Shaping a minibinder for a bacterial TfoX/Sxy protein

A binder has to offer a protein surface something better than water. The site considered here, on a bacterial TfoX/Sxy family protein, is built from loops, strands and a stretch of helix, and it mixes greasy side chains with charged and polar ones. The chemical problem was to cover the greasy parts without leaving the polar ones buried and unpartnered. Every structure and binding outcome below was computed, not measured.

The target sequence, which may be a single domain of the protein: MRVSSKFKGSRFKVSAQKAPSLVMNKKDESFKDFVLDQLRELDDIDARRMFGGFGLYRDETFFGIIHKDRVYFKIDDSTVGEYRKRRMRPFRPNAKQTLKSYYQVPLEVLEDTERLGEWAAQAISCQKKIRNSTRRNKL

The starting design, a helical minibinder of 68 residues: DDPEEKEFLVFSAYYGSKGKYSIDELYAMSNRQLARLLLRLAKEAGDPGVAEKFEEMLENIIKREAAQ

The predicted pose of the binder on its target:
């Protein structure tokens, strides 16, 4: 019961299913929904479908990746230590290549909504710092 | 090129092209080139929602570059 005393949870998962002309992987959708639920302490979190999985956004800030039942967050020098303590590694799309600024979120953090929210906020902050530095340098 | 935008475009292009390009090759492309590639791939895949997103990104990049 909210301000308007309405119970229309009509935004229940977009029931507007796309036509099945596209490959739909129910495991990927279920995991994405789980990750979004675990991020519920933050406002304005969205998972946008893309090639390779989902991009995680807060508002318009891209801060994470969901790929094959794993979550990766943006890091920088100030945040990467907690990932490395837990032996997390950078995202490797294949054996020879690495996206060095995204590290896997450990399962223990993913399953703890408070810690996941804190780590996500740090990832968002990393992107904002980079964006601000880029603007200043382009003057 | 916006570096946050570059990371998003490279990740999506790598998987959208099914590994036809290496990560290094994709990082060497401009954000405009990446967005154009992704728009084409999304249209070939028959995914209008993803195509619309990349079309919007491409238009924004073109506008930004024209204002320089």
């Amino acid at each position: 019961m909210r301000v308007s005393s309405k119970f229309k949870g009509s935004r229940f998962k977009v029931s507007a299913q796309k036509a099945p002309s596209l490959v739909m992987n129910k495991k990927d959708e279920s995991f994405k929904d789980f990750v979004l639920d675990q991020l519920r302490e933050l406002d304005d979190i969205d998972a946008r479908r893309m090639f390779g999985g989902f991009g995680l956004y807060r508002d318009e800030t891209f801060f994470g990746i969901i790929h094959k039942d794993r979550v990766y967050f943006k890091i920088d020098d100030s945040t990467v230590g907690e990932y490395r303590k837990r032996r997390m590694r950078p995202f490797r799309p294949n054996a020879k290549q690495t996206l060095k600024s995204y590290y896997q979120v450990p399962l223990e953090v993913l399953e703890d909504t408070e810690r996941l929210g804190e780590w996500a906020a740090q990832a968002i902050s990393c992107q904002k710092k980079i964006r601000n530095s880029t603007r200043r340098n382009k003057l | 090129d916006d570096p946050e935008e570059k990371e998003f475009l490279v990740f999506s292009a790598y998987y959208g092209s099914k590994g036809k390009y290496s990560i290094d090759e994709l990082y060497a492309m401009s954000n405009r080139q990446l967005a154009r590639l992704l728009l084409r791939l999304a249209k070939e895949a028959g995914d209008p929602g993803v195509a619309e997103k990349f079309e919007e990104m491409l238009e924004n990049i073109i506008k930004r570059e024209a204002a320089q």

Mutations always refer to the binder, and each variant was built on the running best and compared with it.

The first variant, Y15F, removed the hydroxyl from a tyrosine in the binder's first helix. The starting design could not be placed reliably on the target, so Y15 had no known partners. Predicted binding strength seemed level with the running best. The placement stayed uncertain, leaving nothing to interpret, and Y15 was retained.

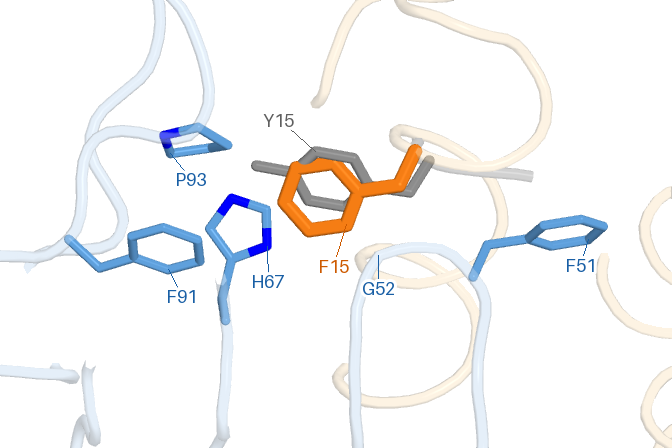
Y15F near target F51, G52, H67, F91 and P93, with the old side chain in gray, the new one in orange and the target's residues in blue. Throughout, dashed lines are the polar contacts of just the one model drawn; a bond that most other predictions lack is treated as absent in the text.

V50L lengthened a side chain in the binder's fourth helix, where the valine likewise had no assignable contacts. Adding it was predicted to make binding tighter. The complex now had a credible arrangement, with L50 against target R49, M50 and F51. Leucine branches farther from the backbone than valine and is more comfortable in a helix, and either property may have helped. V50L was carried forward.

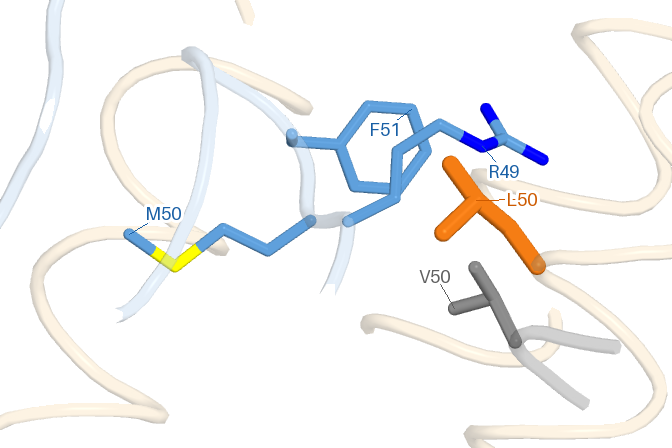
V50L with target R49, M50 and F51.

Y14F changed a first-helix tyrosine that rested against target P93. In the model, the change seemed to do nothing for binding. F14 kept P93 and also touched target N94, which suggested that the ring could do this job without its hydroxyl. The running best kept Y14.

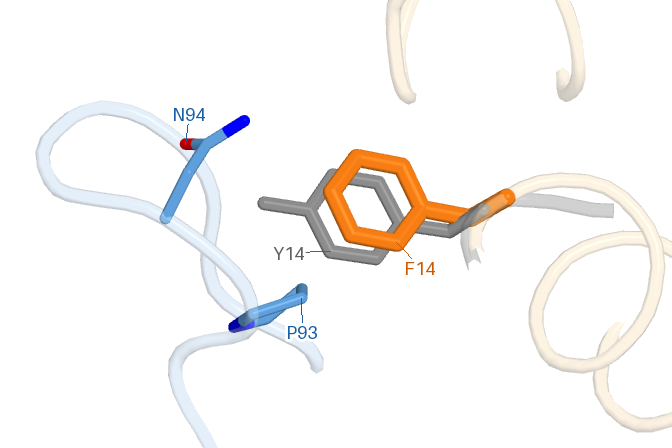
Y14F with target P93 and N94.

I23F put an aromatic ring in the second helix, where isoleucine had touched target P93 and Q97. Computed binding strength came out higher than for the running best. F23 kept those partners, reached T98 and L99 in the same target loop, and made a backbone hydrogen bond with Q97, although binder F11 lost touch with L99. The broad ring probably covered this loop more fully. The mutation was kept.

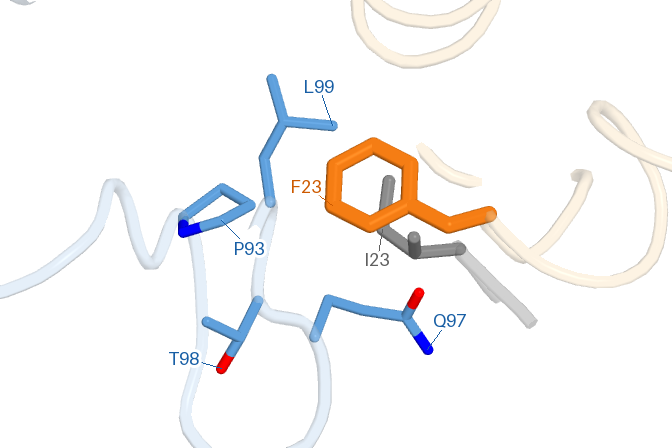
I23F with target P93, Q97, T98 and L99.

Y15E put an acid in place of a tyrosine that now lay against target F51, G52, H67 and F91 and hydrogen bonded to H67. It was expected to leave binding no different. E15 touched only F51 and G52, while binder F23 picked up target F91, perhaps in compensation. The tyrosine's hydrogen bond appeared dispensable, but with no gain the running best stood.

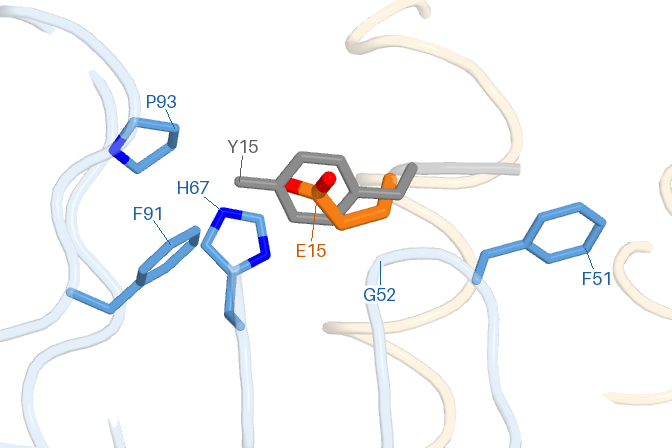
Y15E with target F51, G52, H67, F91 and P93.

Y15L replaced the same tyrosine, with the same partners, by a smaller hydrophobic residue. This change seemed to hurt predicted binding. L15 touched target F51, H67 and F91. Elsewhere, binder F11 lost target G52 and H67, and binder E4 lost a hydrogen bond to the backbone of target F62. Since glutamate had been tolerated, the missing hydroxyl was a poor explanation, and a disturbance along the first helix was likelier. Y15 stayed.

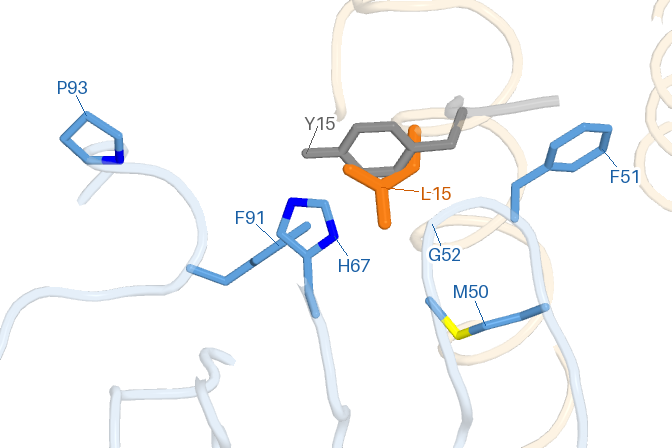
Y15L with target M50, F51, G52, H67, F91 and P93.

F54E exchanged a fourth-helix ring that touched target F51 for a charged side chain. Modelled binding strength was lower than for the running best. E54 found no lasting partner and the binder shifted, losing the E4 hydrogen bond and the contacts of its F23 and Y27 with target T98 and L99, respectively. A carboxylate is a poor neighbor for a phenyl ring, and F54 may have helped set the whole binder's position. The mutation was dropped.

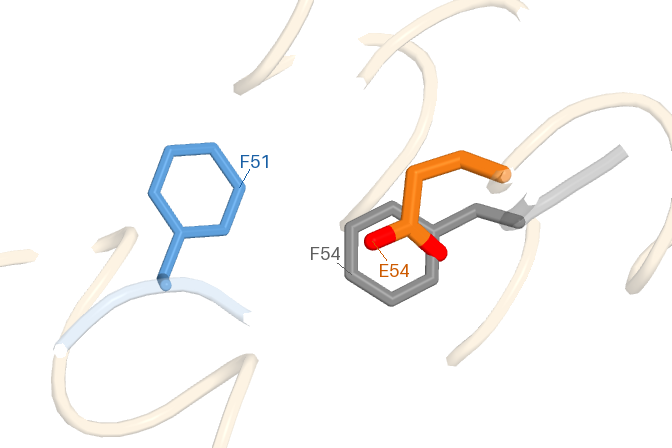
F54E with target F51.

The next variant combined E4F, Y15M, L38I and L50V. Binder E4 had touched target T61, hydrogen bonded to the F62 backbone and formed a salt bridge with R131. Y15 sat by target H67 and its neighbors, third-helix L38 against F51, and L50 against R49, M50 and F51. Together the mutations were predicted to make binding much weaker. F4 touched target T61, F62, Q127 and R131 but gave up the polar bonds, M15 held only F51 and G52, and I38 and V50 kept their predecessors' partners. Blame could not be assigned to any one mutation, and none was kept.

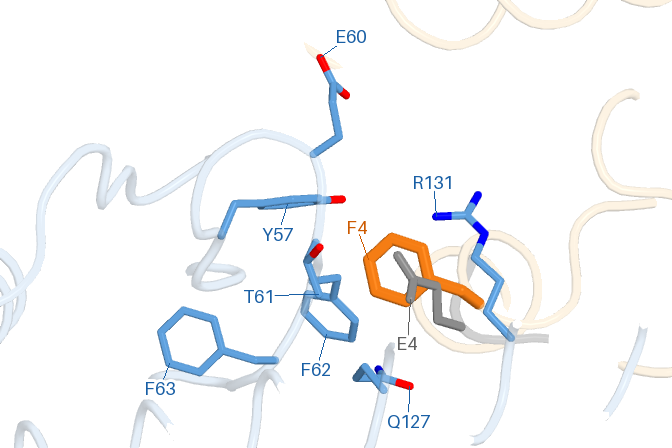
E4F with target Y57, T61, F62, Q127 and R131.

E4T, F8M, F11P and F23Q also came as a set. Besides E4's link to target R131 and F23's hold on the P93 to L99 loop, this altered two first-helix rings: F8 on target M50, Y57 and F62, and F11 on M50, G52, I65, H67 and F91. The set seemed to do nothing to computed binding. The binder moved, with T4 touching target R131, M8 keeping Y57 and F62, P11 only grazing the surface, and Q23 hydrogen bonding to the T98 backbone. Binder E7 traded its salt bridge with target K74 for one with R131. The new placement may have offset the losses, though the contacts did not really explain the tie. The running best was unchanged.

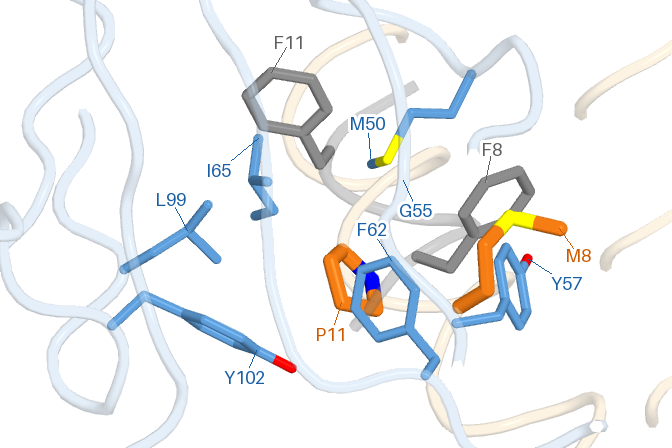
F11P and F8M with target M50, Y57, F62, I65, L99 and Y102.

A42N enlarged a third-helix alanine that touched target F51. Predicted binding strength fell far below that of the running best. N42 still touched F51, but binder E7 lost target K74 and Y102, and binder E4 lost its backbone hydrogen bond. An amide probably fitted badly in a tight, greasy space, with effects that spread to the first helix. A42 remained.

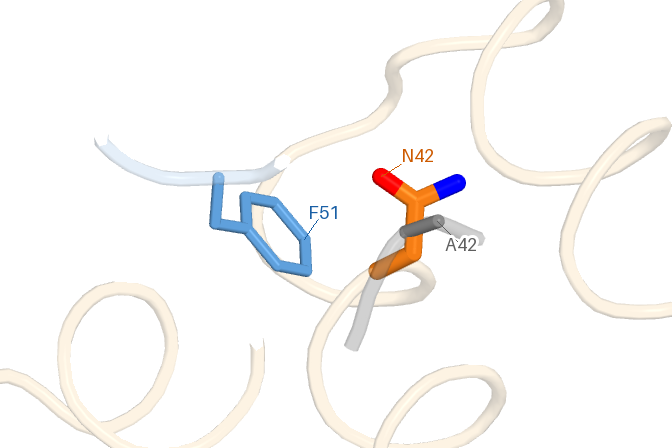
A42N with target F51.

G16A added a methyl group to a first-helix glycine that only brushed target F51. Adding it was expected to weaken binding greatly. A16 made fuller contact with F51, but binder L41 lost that ring and binder S12 lost target M50. Alanine usually suits a helix better than glycine, but here the empty space was probably what let F51 settle in. The glycine stayed.

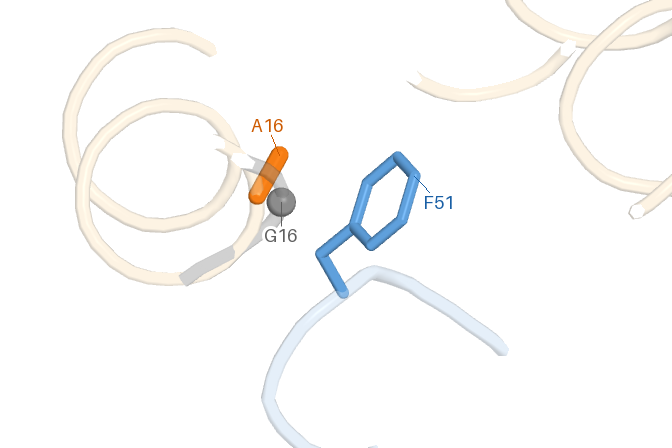
G16A with target F51.

L50W put the largest side chain where leucine met target R49, M50 and F51. The change seemed to hurt badly in the prediction. The binder could no longer be placed with confidence, so there were no new contacts to read. The indole was plausibly too bulky for the space, and L50 was retained.

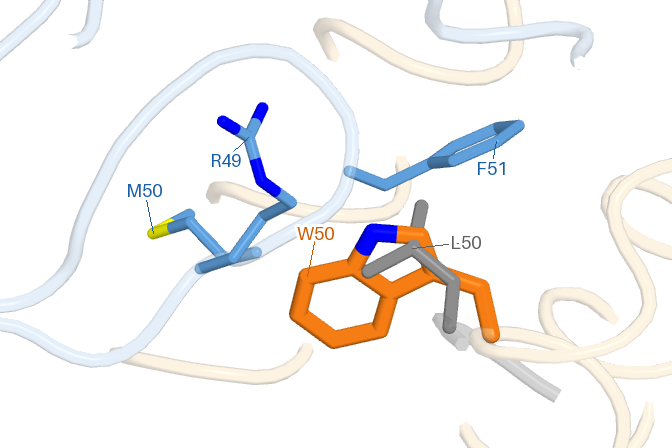
L50W with target R49, M50 and F51.

Y14F, P48E and L50I were then tried together. Binder Y14 touched target P93 and Q97 and hydrogen bonded to N94, fourth-helix P48 had no regular partner, and L50 lay on target R49, M50 and F51. Computed binding strength was far lower than for the running best. F14 lost the hydrogen bond, E48 found no partner, and I50 lost target M50. Isoleucine branches close to the backbone, like valine, which made it a suspect, but its effect was not isolated. The set was discarded.

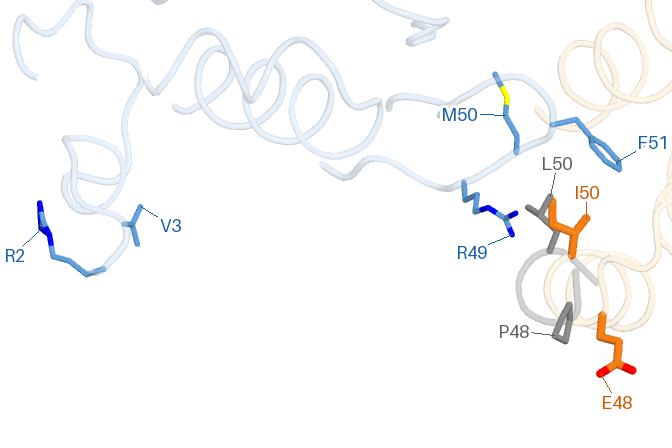
L50I and P48E with target R49, M50 and F51.

Another variant carried F11L, Y15W, D47E and P48Q. Binder F11 and Y15 had shared target G52, H67 and F91, D47 in a binder loop formed a salt bridge with target R49, and P48 had no steady partner. These mutations were predicted to make binding weaker. L11 touched target F62, I65, F91 and L99, W15 added M50 and I65, E47 kept the salt bridge, and Q48 stayed unengaged. Meanwhile binder F23 and Y27 loosened their hold on target Q97 to L99. Gains in one patch may have cost contact in another, and nothing was carried forward.

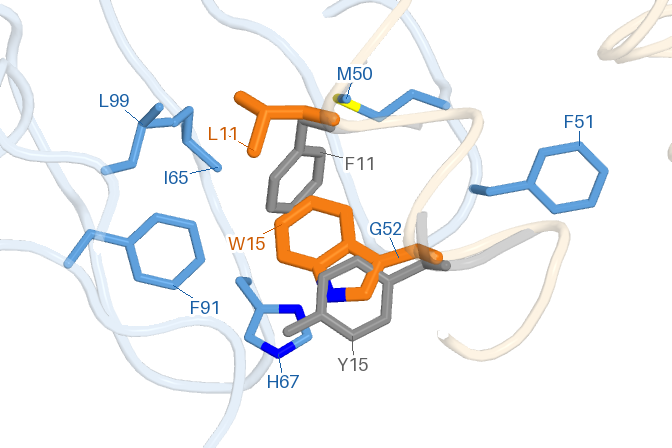
Y15W and F11L with target M50, F51, G52, I65, H67, F91 and L99.

E4I, F23L and A42L changed the binder's acid beside target R131, its ring on the P93 to L99 loop and its alanine against F51. The combination seemed to hurt modelled binding. I4 touched target F62, Q127 and R131 without polar bonds, L23 no longer reached T98 or L99, and L42 still met F51. Binder D2 took over the R131 salt bridge, while binder D47 lost its bridge to target R49. Reduced loop coverage or crowding near F51 could each have contributed. The running best stood.

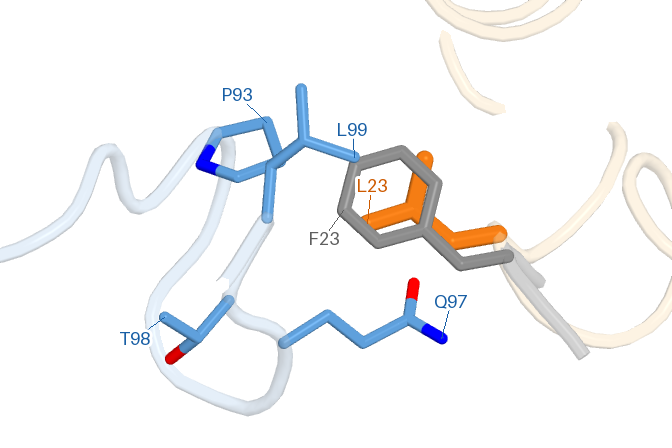
F23L with target P93, Q97, T98 and L99.

F11I, Y14F and K53Q came next. Binder F11 had touched target M50, G52, I65, H67 and F91, Y14 had hydrogen bonded to target N94, and fourth-helix K53 only skimmed target R49. Predicted binding strength was higher than for the running best. I11 lay against target M50, F62, I65 and L99, F14 kept P93 and Q97, and Q53 hydrogen bonded to the R49 backbone. Both a better hydrophobic fit and the removal of a positive charge beside an arginine were plausible reasons, but they could not be separated. All three mutations were kept.

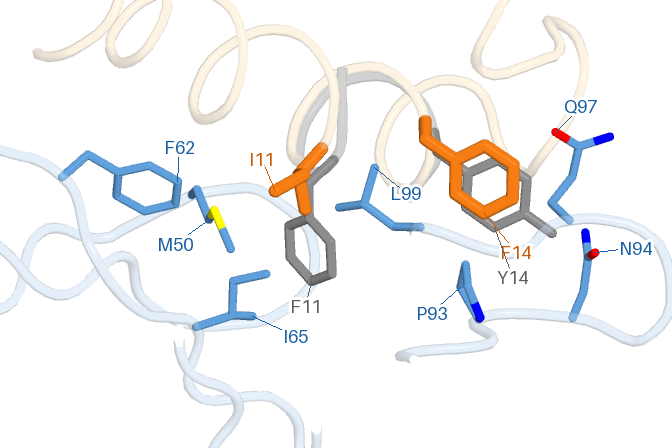
F11I and Y14F with target M50, F62, I65, P93, N94, Q97 and L99.

L50V, this time alone, shortened the leucine touching target R49, M50 and F51. It was expected to make binding much weaker. V50 no longer reached R49, binder Q53 lost its new hydrogen bond, and binder F54 moved from target F51 to M50. Leucine's shape probably held the fourth helix where its neighbors could engage, in keeping with the other substitutions at this position. L50 stayed.

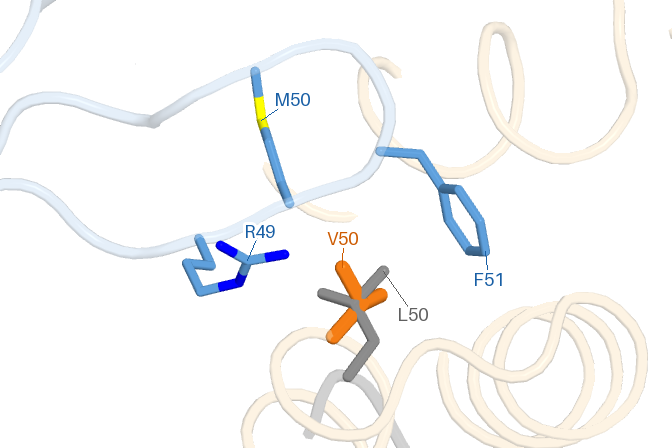
L50V with target R49, M50 and F51.

E4S, Y15L, L41I and G49K formed another set. Binder E4 touched target T61 and paired with R131, Y15 lay on target F51, G52, H67, F91 and P93, L41 touched F51, and the binder's G49 lightly brushed the target's R49. The changes seemed to help predicted binding. S4 touched target T61 and F62 and hydrogen bonded to the F62 backbone, while binder D2 paired with R131. L15 kept all of the tyrosine's partners except P93, and I41 and K49 matched their predecessors' contacts. Y15L had been unfavorable alone, so either its new surroundings suited it or the other mutations outweighed it. All four were carried forward.

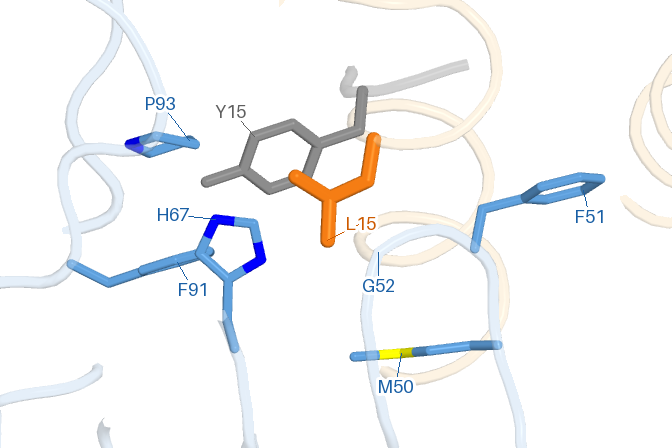
Y15L with target M50, F51, G52, H67, F91 and P93.

F8I replaced a first-helix ring that spanned target R48, M50, G55, Y57 and F62. Computed binding strength was far lower than for the running best. I8 reached only F62, and binder S4 lost target T61 and F62, along with its hydrogen bond. This position probably needed reach: the long, flexible methionine had been tolerated, albeit with other mutations and a shifted binder, whereas isoleucine was short and branched. F8 was retained.

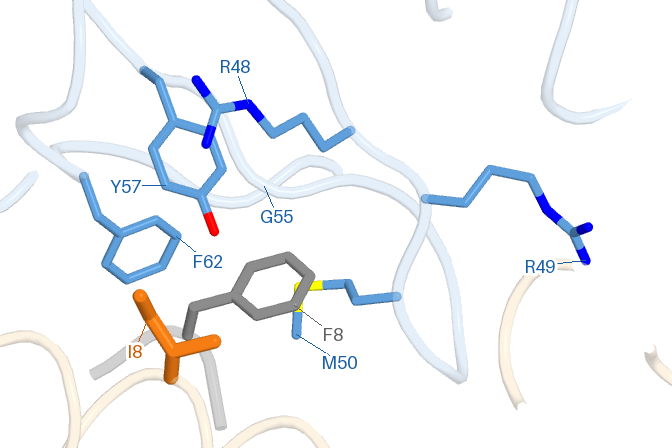
F8I with target R48, M50, G55, Y57 and F62.

The best design overall therefore carried E4S, F11I, Y14F, Y15L, I23F, L41I, G49K, V50L and K53Q. It was predicted to bind far better than the start, with a confidently modelled interface.

Its sequence: DDPSEKEFLVISAFLGSKGKYSFDELYAMSNRQLARLLLRIAKEAGDPKLAEQFEEMLENIIKREAAQ

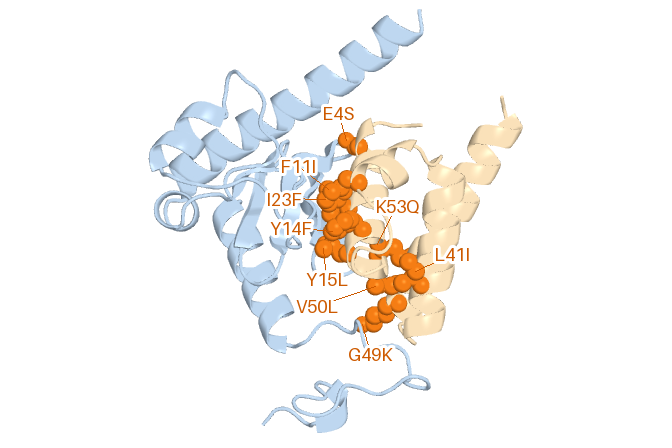
The whole final complex, with the target in pale blue, the binder in pale orange and the side chains that differ from the start as orange spheres.

The predictions favored a closely fitted hydrophobic cradle for target F51, built from binder L15, L38, I41, A42, L50 and F54. Within it, they preferred leucine at position 50, a ring over an acid at 54, and very small residues at 16 and 42. Position 15 was less clear-cut and appeared to depend on its neighbors. Next to the cradle, they favored phenylalanine at binder position 8 over target M50, Y57 and F62, with the hydrophobic I11 alongside, and a ring at 23 to cover the target's P93 to L99 loop, supported by binder F14 and Y27.

Polar groups completed the modelled interface. Binder D2, E7 and D47 paired with target R131, K74 and R49, respectively, while binder S4, S12 and Q53 hydrogen bonded to the target backbone, though none of these bonds was tested alone. What the predictions disfavored was added bulk or polarity at the tight positions around target F51, valine or tryptophan at binder position 50, and a short, branched side chain at binder position 8.